Variants of an antibody against an XRE family transcriptional regulator

The target is an XRE family transcriptional regulator from Lactobacillaceae: MVAITINQSYLDRVGRLIGDIYAAQMKEKEVYEYLGVSKTTWMNVKSGLAGQNTINRVLNGAETYVAGVLNERRKQIN

The starting antibody Fv, with each chain numbered sequentially: VH: QVQLVQSGAEVKKPGASVKVSCKASGYTFTDYSIHWVRQAPGQGLEWMGYIDPLDGSAKYNEKFKGKATMTSDTSASTAYMELSSLRSDDTAVYYCARFGKPDPGDKEYWGQGTTVTVSS VL: DIVMTQSPSTLSASVGDRVTITCKASQSIYRVLAWYQQKPGKAPKLLISDATRLQSGVPSRFSGSGSGTEFTLTISSLQPDDFATYFCQQLRKSPYTFGQGTKLEIK

A model of the two together, with the target as the first chain:
């Protein structure tokens, strides 16, 4: 049960990030290239197949970047 | 504490190649990409690409595809950029840099620059 | 490629002046813009990230503003140490292009 909850919580976090990228009208490529990581590393992070330190840094960086873009777009509505 | 130290100046003839090194210290080398930026004499800055040392893959500015090859050696915490088929307009200072990504709060660090002079 | 255009190319000013440098992007880069200072013979130094975020150790007389396609760097009271060339860089979409630079000369 704990392992399924951890795995589901991770998948939910990735899903929210991908949804935020879409809502920001960005492509995933713009995000991972900004972070300076390869497409392969990005795909491995999304699948949980990367080292924990890499996962944390890439997800934290992506979430922060995309949140900043979303906030700017909301300020410019209307 | 974070430091990027580049190899020394190079003087080359047209047609030769050169390999510039960028040794990183003070952080986990595979956690950050190394970007390469050039500056021709009296000119502005041009982004050339980056190497992701985690998997050894590189992203190039299309302008430098075929000219530059970016690699890394994780056991030596060193990034490399090789320039092939040198021409006089490849004369520039070449910088390596660790941009403040993937974590936006991280500081940015630059190497001291490597002057490559191509003359006949 | 996103073209970054700085103005002016050269700026002469006196110590104590308020100085403004402008950078325009050929398409929106949101706030994903950095400002650099470069002195002769030295690597560029990051001053401001994400258009407005002052870097640690950079004097508070430096500030950045703007979003979308137009951005400014302001030095509120010019000091002798500020004599340098300034570059903007967009970081939204590769290639991560720089502006052509603004040389700030002390009058």
């Amino acid at each position: 049960m704990v392992a399924i909850t951890i795995n589901q919580s991770y998948l939910d976090r990735v899903g929210r990030l991908i949804g935020d990228i879409y809502a920001a009208q960005m492509k995933e490529k713009e995000v991972y290239e900004y972070l300076g990581v390869s497409k392969t590393t990005w795909m491995n992070v999304k699948s949980g197949l990367a080292g924990q330190n890499t996962i944390n840094r890439v997800l934290n960086g992506a979430e922060t970047y995309v949140a900043g873009v979303l906030n700017e777009r909301r300020k410019q509505i209307n | 504490q974070v430091q990027l130290v580049q190899s020394g100046a190079e003087v080359k003839k047209p047609g030769a190649s050169v390999k510039v090194s960028c040794k990183a210290s003070g952080y986990t080398f595979t956690d950050y990409s190394i970007h390469w930026v050039r500056q021709a004499p009296g000119q502005g800055l041009e982004w050339m690409g980056y190497i992701d040392p985690l998997d050894g893959s590189a992203k190039y500015n299309e302008k430098f595809k075929g000219k530059a090859t970016m690699t890394s050696d994780t056991s030596a915490s060193t990034a490399y950029m090789e320039l092939s088929s040198l021409r006089s307009d490849d004369t520039a200072v070449y910088y390596c840099a660790r941009f403040g990504k993937p974590d936006p709060g991280d500081k940015e660090y630059w190497g001291q620059g490597t002057t490559v002079t191509v003359s006949s | 490629d996103i073209v970054m255009t700085q103005s002016p190319s050269t700026l002469s000013a006196s110590v104590g002046d308020r100085v403004t440098i402008t950078c325009k992007a050929s398409q929106s880069i949101y706030r994903v813009l950095a400002w650099y200072q470069q002195k002769p013979g030295k690597a560029p130094k990051l001053l401001i990230s994400d258009a407005t975020r002052l870097q640690s150790g950079v004097p508070s007389r430096f500030s950045g503003s703007g979003s979308g396609t137009e951005f400014t760097l302001t030095i509120s009271s010019l000091q002798p140490d500020d004599f340098a060339t300034y570059f903007c860089q967009q970081l939204r979409k590769s290639p991560y292009t720089f502006g052509q630079g603004t040389k700030l000369e002390i009058k």

All structures and binding effects here come from computation, not from measurement.

Variant 1. Heavy D52 lies against target V37 and hydrogen-bonds to T41 and the S38 backbone, while light Y96 bonds to the backbone of target E33 and Y34. What verdict describes the predicted effect of heavy D52I/light Y96H on binding?

Result: Improvement, and a large one, making this variant the incumbent. Heavy I52 packs against target V37 and S38, light H96 has no steady contact, and heavy K101 gains hydrogen bonds to target Y34 and R57. A nonpolar side chain may suit this target loop, though neither mutation is tested alone.

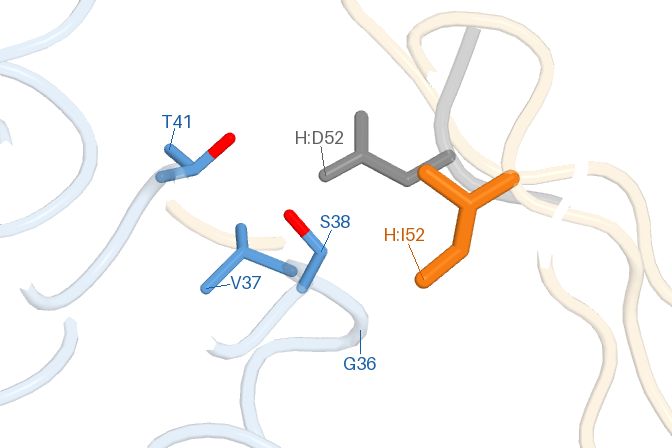
Heavy D52I beside target G36, V37, S38 and T41, with the old side chain gray, the new one orange and the target blue. The close-ups each come from a single predicted structure, whose polar contacts are dashed; only those that persist from model to model count as bonds in the text.

Variant 2. Heavy Y32 rests on target R57, and heavy K101 touches target Y34, L35 and R57. Does predicted binding rise after heavy Y32W/K101T?

Result: No, it falls far below the incumbent's. The complex cannot be modelled reliably, so new contacts are unknown. Threonine may be too short to replace the lysine.

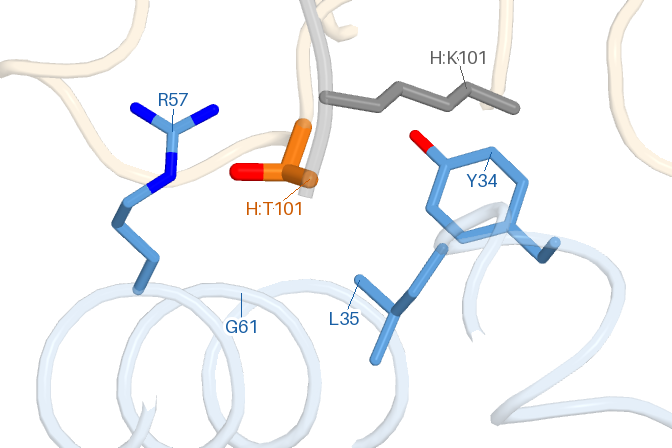
Heavy K101T with target Y34, L35, R57 and G61.

Variant 3. Heavy K59 forms a salt bridge with target E33, and heavy K101 bonds to the target Y34 backbone. What does heavy K59H/K101F do to the computed strength of the complex?

Result: Weakens it greatly, leaving no trustworthy pose. Removing two positive charges near an acidic target residue is a plausible cause.

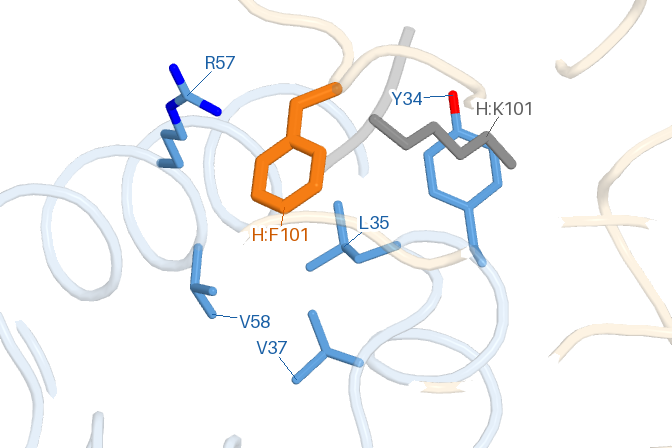
Heavy K101F with target Y34, L35, V37 and R57.

Variant 4. Heavy Y32 packs against target R57, which also forms a salt bridge with heavy D106. What is the expected consequence of heavy Y32P/D106N for binding?

Result: Decline, a steep one. Heavy P32 only grazes target G36, and heavy N106 has no lasting contact. Hydrogen bonds appear elsewhere, but apparently cannot compensate for releasing target R57.

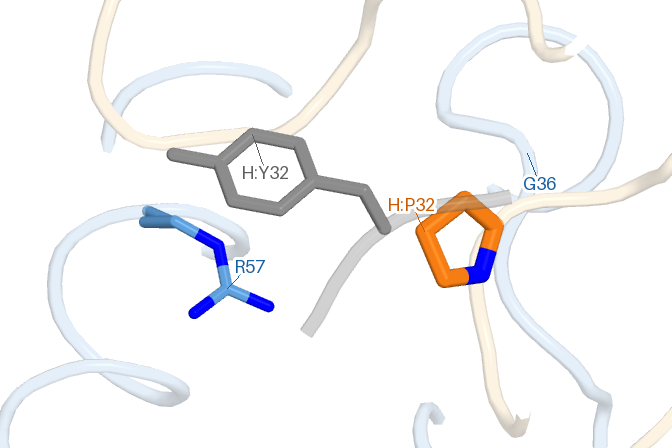
Heavy Y32P with target G36 and R57.

Variant 5. Heavy S33 brushes target G36, while heavy P102 nestles among target L35, V37, R57 and V58. Is binding predicted to rise after heavy S33N/P102N?

Result: No, it falls sharply. Heavy N33 bonds to the target G36 backbone, but heavy N102 hardly reaches target Y34. A polar amide probably replaces proline poorly on this largely nonpolar patch.

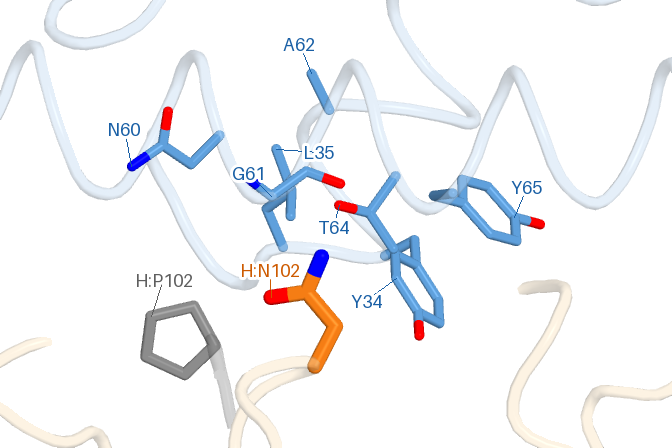
Heavy P102N near target Y34, L35, G61 and Y65, with the old binder laid onto the new pose.

Variant 6. Heavy P102 occupies that same patch, and light D50 skims target Y34. How does heavy P102Y/light D50V affect the modelled strength of the complex?

Result: Weakens it severely. No dependable structure emerges, though tyrosine may be too bulky for the proline's place.

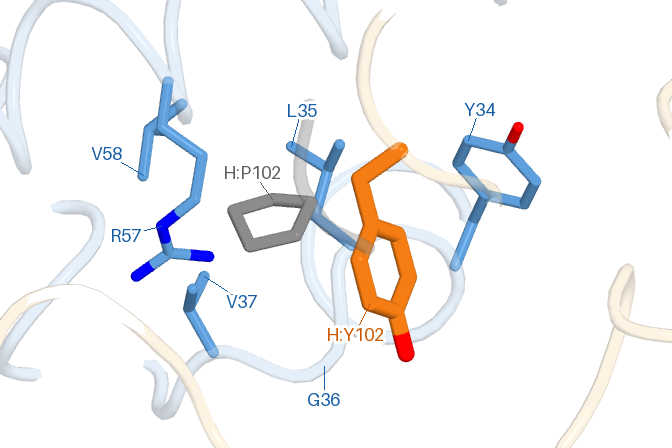
Heavy P102Y with target L35, V37, R57 and V58.

Variant 7. Heavy Y50 lightly touches target E33 and G36, as light D50 does target Y34. Which word sums up predicted binding after heavy Y50I/light D50L?

Result: Decline, by a wide margin. The antibody's placement becomes uncertain, and the faint original contacts do not explain so large a loss.

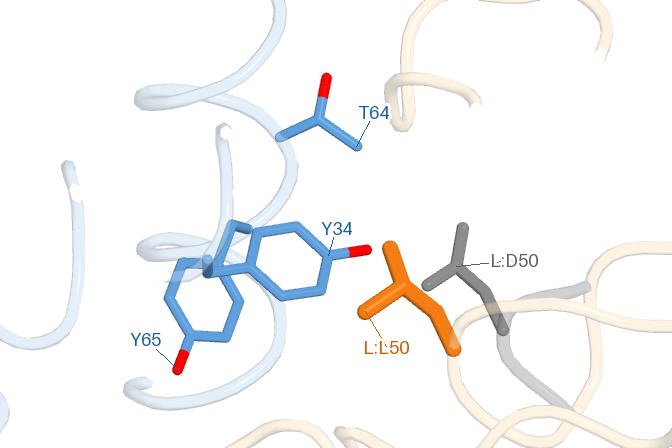
Light D50L with target Y34, T64 and Y65.

Variant 8. Light Y30 lies on target V69 and E72 and hydrogen-bonds to R73, while light R92 just reaches target E30 and Y65. Does computed binding rise after light Y30N/R92Y?

Result: No, it drops steeply, and no reliable pose is found. Losing the aromatic ring against the target helix may contribute.

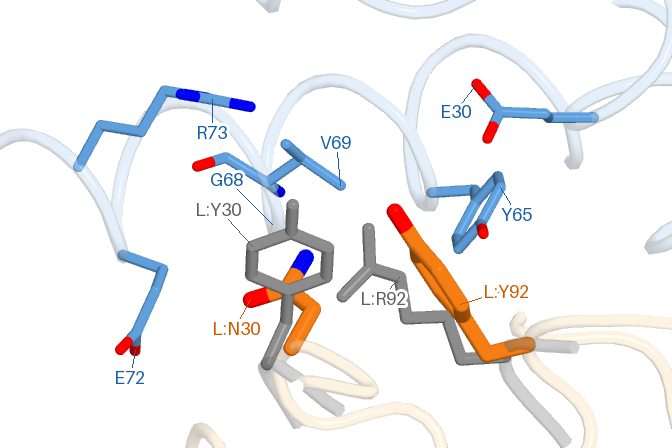
Light Y30N/R92Y with target E30, Y65, V69, E72 and R73.

Variant 9. Heavy P102 sits against target L35, V37, R57 and V58, and light Y30 contacts target V69, E72 and R73. What does heavy P102S/light Y30F do to the predicted strength of the complex?

Result: Weakens it greatly, with the binding mode unresolved. Serine is small, so crowding alone is unlikely to explain every loss involving heavy P102. Proline's rigidity and nonpolar ring may matter, as may the light Y30 hydroxyl.

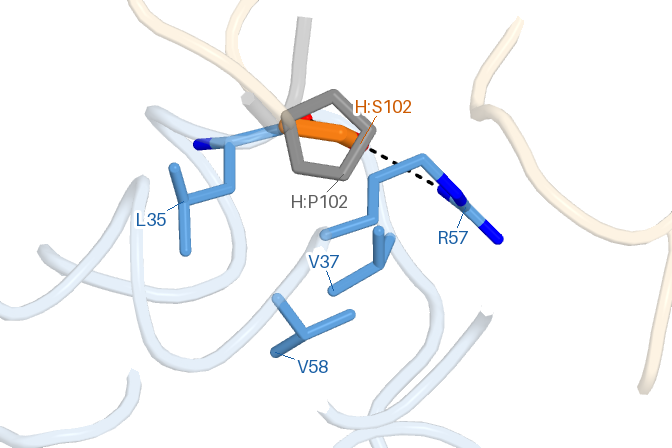
Heavy P102S with target L35, V37, R57 and V58.

Variant 10. Heavy L54 grazes target T41, and heavy S57 grazes target S38. What is the computed effect of heavy L54I/S57N on binding?

Result: None, or nearly so, and the incumbent stays. Heavy I54 still brushes target T41, and heavy N57 makes no steady contact. These peripheral positions seem to tolerate modest changes.

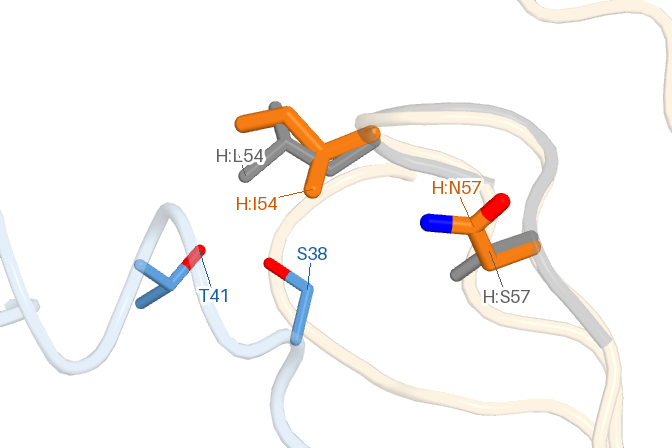
Heavy L54I/S57N with target S38 and T41.

Variant 11. Heavy K101 and P102 together cover target Y34, L35, V37, R57 and V58. Is binding expected to rise after heavy K101G/P102Y?

Result: No, it falls a long way, and the model settles on no clear pose. Adding glycine while removing proline probably loosens the heavy chain's third binding loop, CDR-H3.

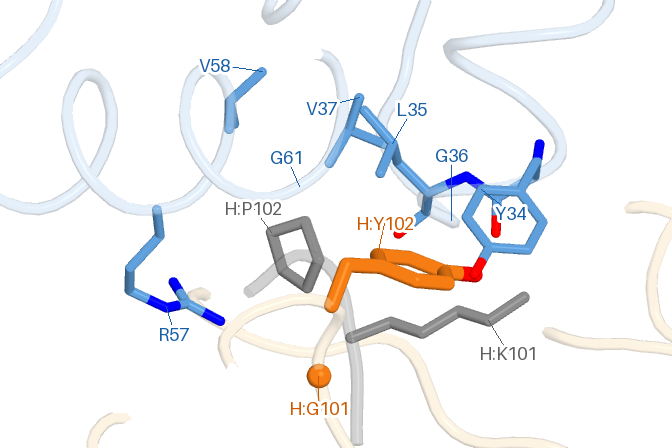
Heavy K101G/P102Y near target Y34, L35, V37 and R57, with the variant laid onto the earlier design's pose.

Variant 12. Heavy D31 bonds through its backbone to target R57, and light R92 skims target E30 and Y65. What does heavy D31Y/light R92H do to the modelled strength of the complex?

Result: Weakens it. Heavy Y31 keeps the backbone bond and adds packing against target N53, while light H92 hydrogen-bonds to target Y65. These contacts do not explain the loss, though each mutation removes a charge that may complement the nearby target surface.

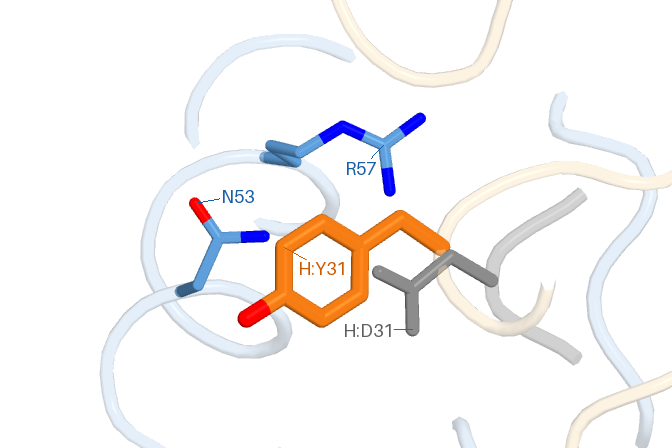
Heavy D31Y with target N53 and R57.

Variant 13. Heavy D103 leans on target R57 and hydrogen-bonds to N60, while light R31 sits near the similarly charged target K75. What verdict captures the predicted effect of heavy D103E/light R31N on binding?

Result: Improvement, and this becomes the incumbent. Heavy E103 keeps the bond to target N60 and adds a salt bridge to R57, while light N31 brushes target E72. The longer acid, relief of charge repulsion, or both could be responsible.

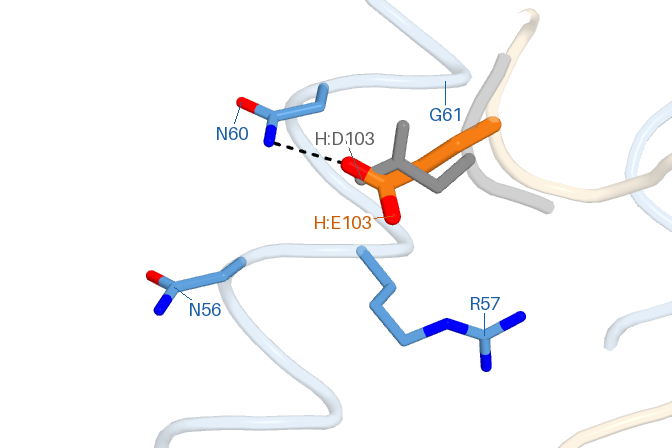
Heavy D103E with target N56, R57, N60 and G61.

Variant 14. Neither heavy G100 nor light S94 touches the target consistently. Does modelled binding rise after heavy G100K/light S94I?

Result: Yes, it rises, and both mutations join the incumbent. Light I94 packs against target E33, and heavy K100 just reaches target Y34. Elsewhere, heavy D31 gains a salt bridge to target R57, and heavy Y50 bonds to the target E33 backbone. The benefit may come from the added packing or from these wider adjustments.

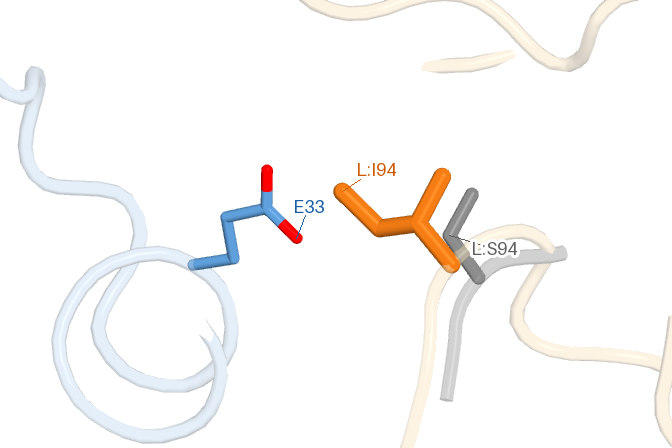
Light S94I with target E33.

Variant 15. Heavy D55 hydrogen-bonds to target S38, and light R92 now forms a salt bridge with target E30. How does heavy D55T/light R92K change the expected strength of the complex?

Result: Weakens it substantially. Heavy T55 only skims target S38 and T41. Light K92 touches target E30 without a salt bridge, and light K93 loses its own bridge to that residue. Keeping the positive charge seems insufficient to preserve this pairing, although the lost hydrogen bond may also matter.

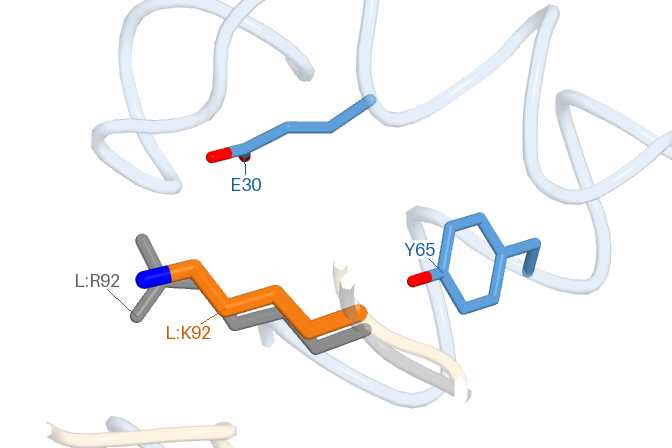
Light R92K with target E30 and Y65.

Variant 16. Light Y30 rests on target V69, and light R92 pairs with target E30. What is predicted for binding after light Y30W/R92H?

Result: Decline, a large one, with no credible pose. Mostly neutral histidine probably gives up the salt bridge, and tryptophan may fit poorly against the helix.

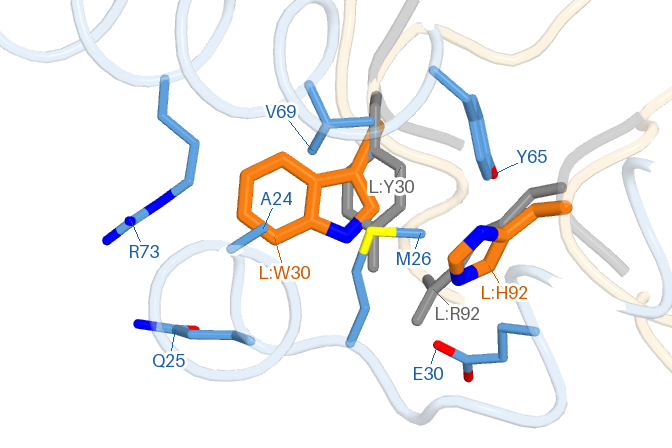
Light Y30W/R92H with target M26, E30, Y65, V69 and R73.

Variant 17. Heavy S33 grazes target G36, while heavy Y50 packs against that glycine and bonds to the target E33 backbone. Does predicted binding rise after heavy S33K/Y50K?

Result: No, it falls heavily, and the arrangement of the complex is uncertain. Two long, charged side chains are probably hard to bury so close to the target backbone.

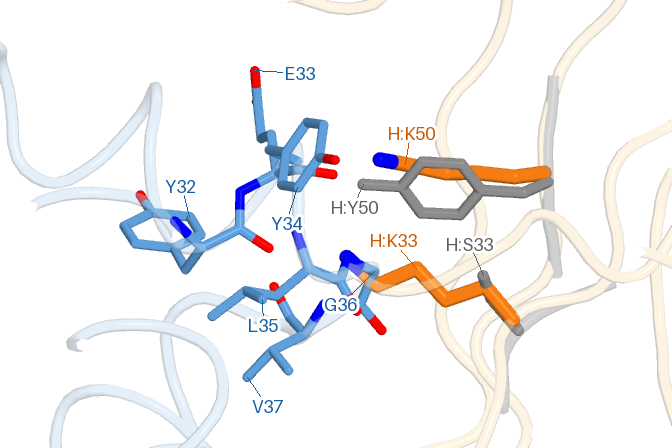
Heavy S33K/Y50K near target E33, Y34, L35 and G36, with the variant laid onto the earlier design's pose.

Variant 18. Heavy L54 lightly contacts target T41, T54 and R57, and light I94 lies against target E33. What does heavy L54F/light I94H do to the computed strength of the complex?

Result: Weakens it. Heavy F54 packs against target T54, and light H94 still meets target E33, so the contacts offer no clear explanation.

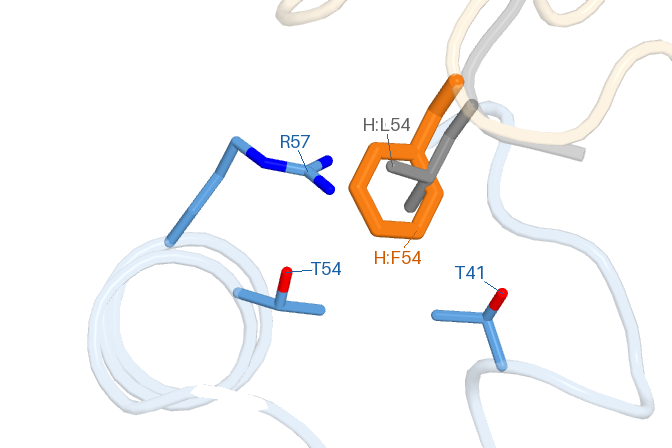
Heavy L54F with target T41, T54 and R57.

The best design overall is variant 14, carrying heavy D52I/G100K/D103E and light R31N/S94I/Y96H. Its interface is modelled with confidence, and it is predicted to bind far better than the start.

Its sequence: VH: QVQLVQSGAEVKKPGASVKVSCKASGYTFTDYSIHWVRQAPGQGLEWMGYIIPLDGSAKYNEKFKGKATMTSDTSASTAYMELSSLRSDDTAVYYCARFKKPEPGDKEYWGQGTTVTVSS VL: DIVMTQSPSTLSASVGDRVTITCKASQSIYNVLAWYQQKPGKAPKLLISDATRLQSGVPSRFSGSGSGTEFTLTISSLQPDDFATYFCQQLRKIPHTFGQGTKLEIK

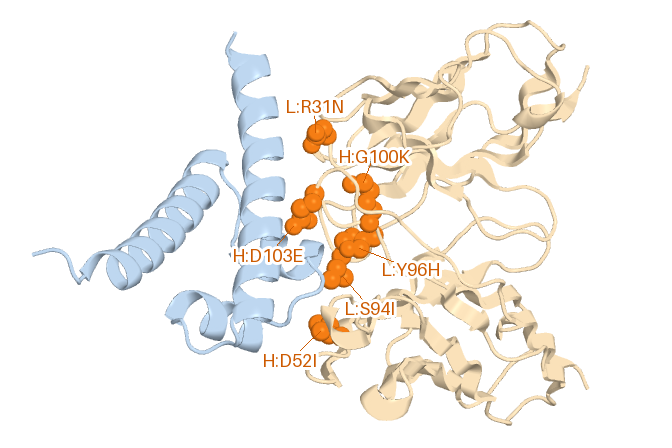
The whole final complex, with the target pale blue, the binder pale orange and the side chains that differ from the start as orange spheres.

The predictions favor compact nonpolar side chains at the center of the interface. Heavy P102 ends up against target Y34, L35, G61, T64 and Y65, heavy I52 covers the target loop from G36 to S38, and light I94 meets target E33. Light V32 and L91 also pack against target Y34, though neither is varied. Tyrosines are favored at heavy 50, beside target G36, and at light 30, on target V69.

Around this center, the predictions favor complementary polar groups: acids at heavy 31 and 103 near target R57, heavy D55 for target S38, heavy K59 for target E33, light R92 and K93 for target E30, and a neutral residue at light 31. They disfavor variants that replace heavy K101 or P102, alter light Y30 or R92, strip partners from target R57, or crowd lysines beside target G36. Because every variant pairs two mutations, each preference for a single position remains an inference.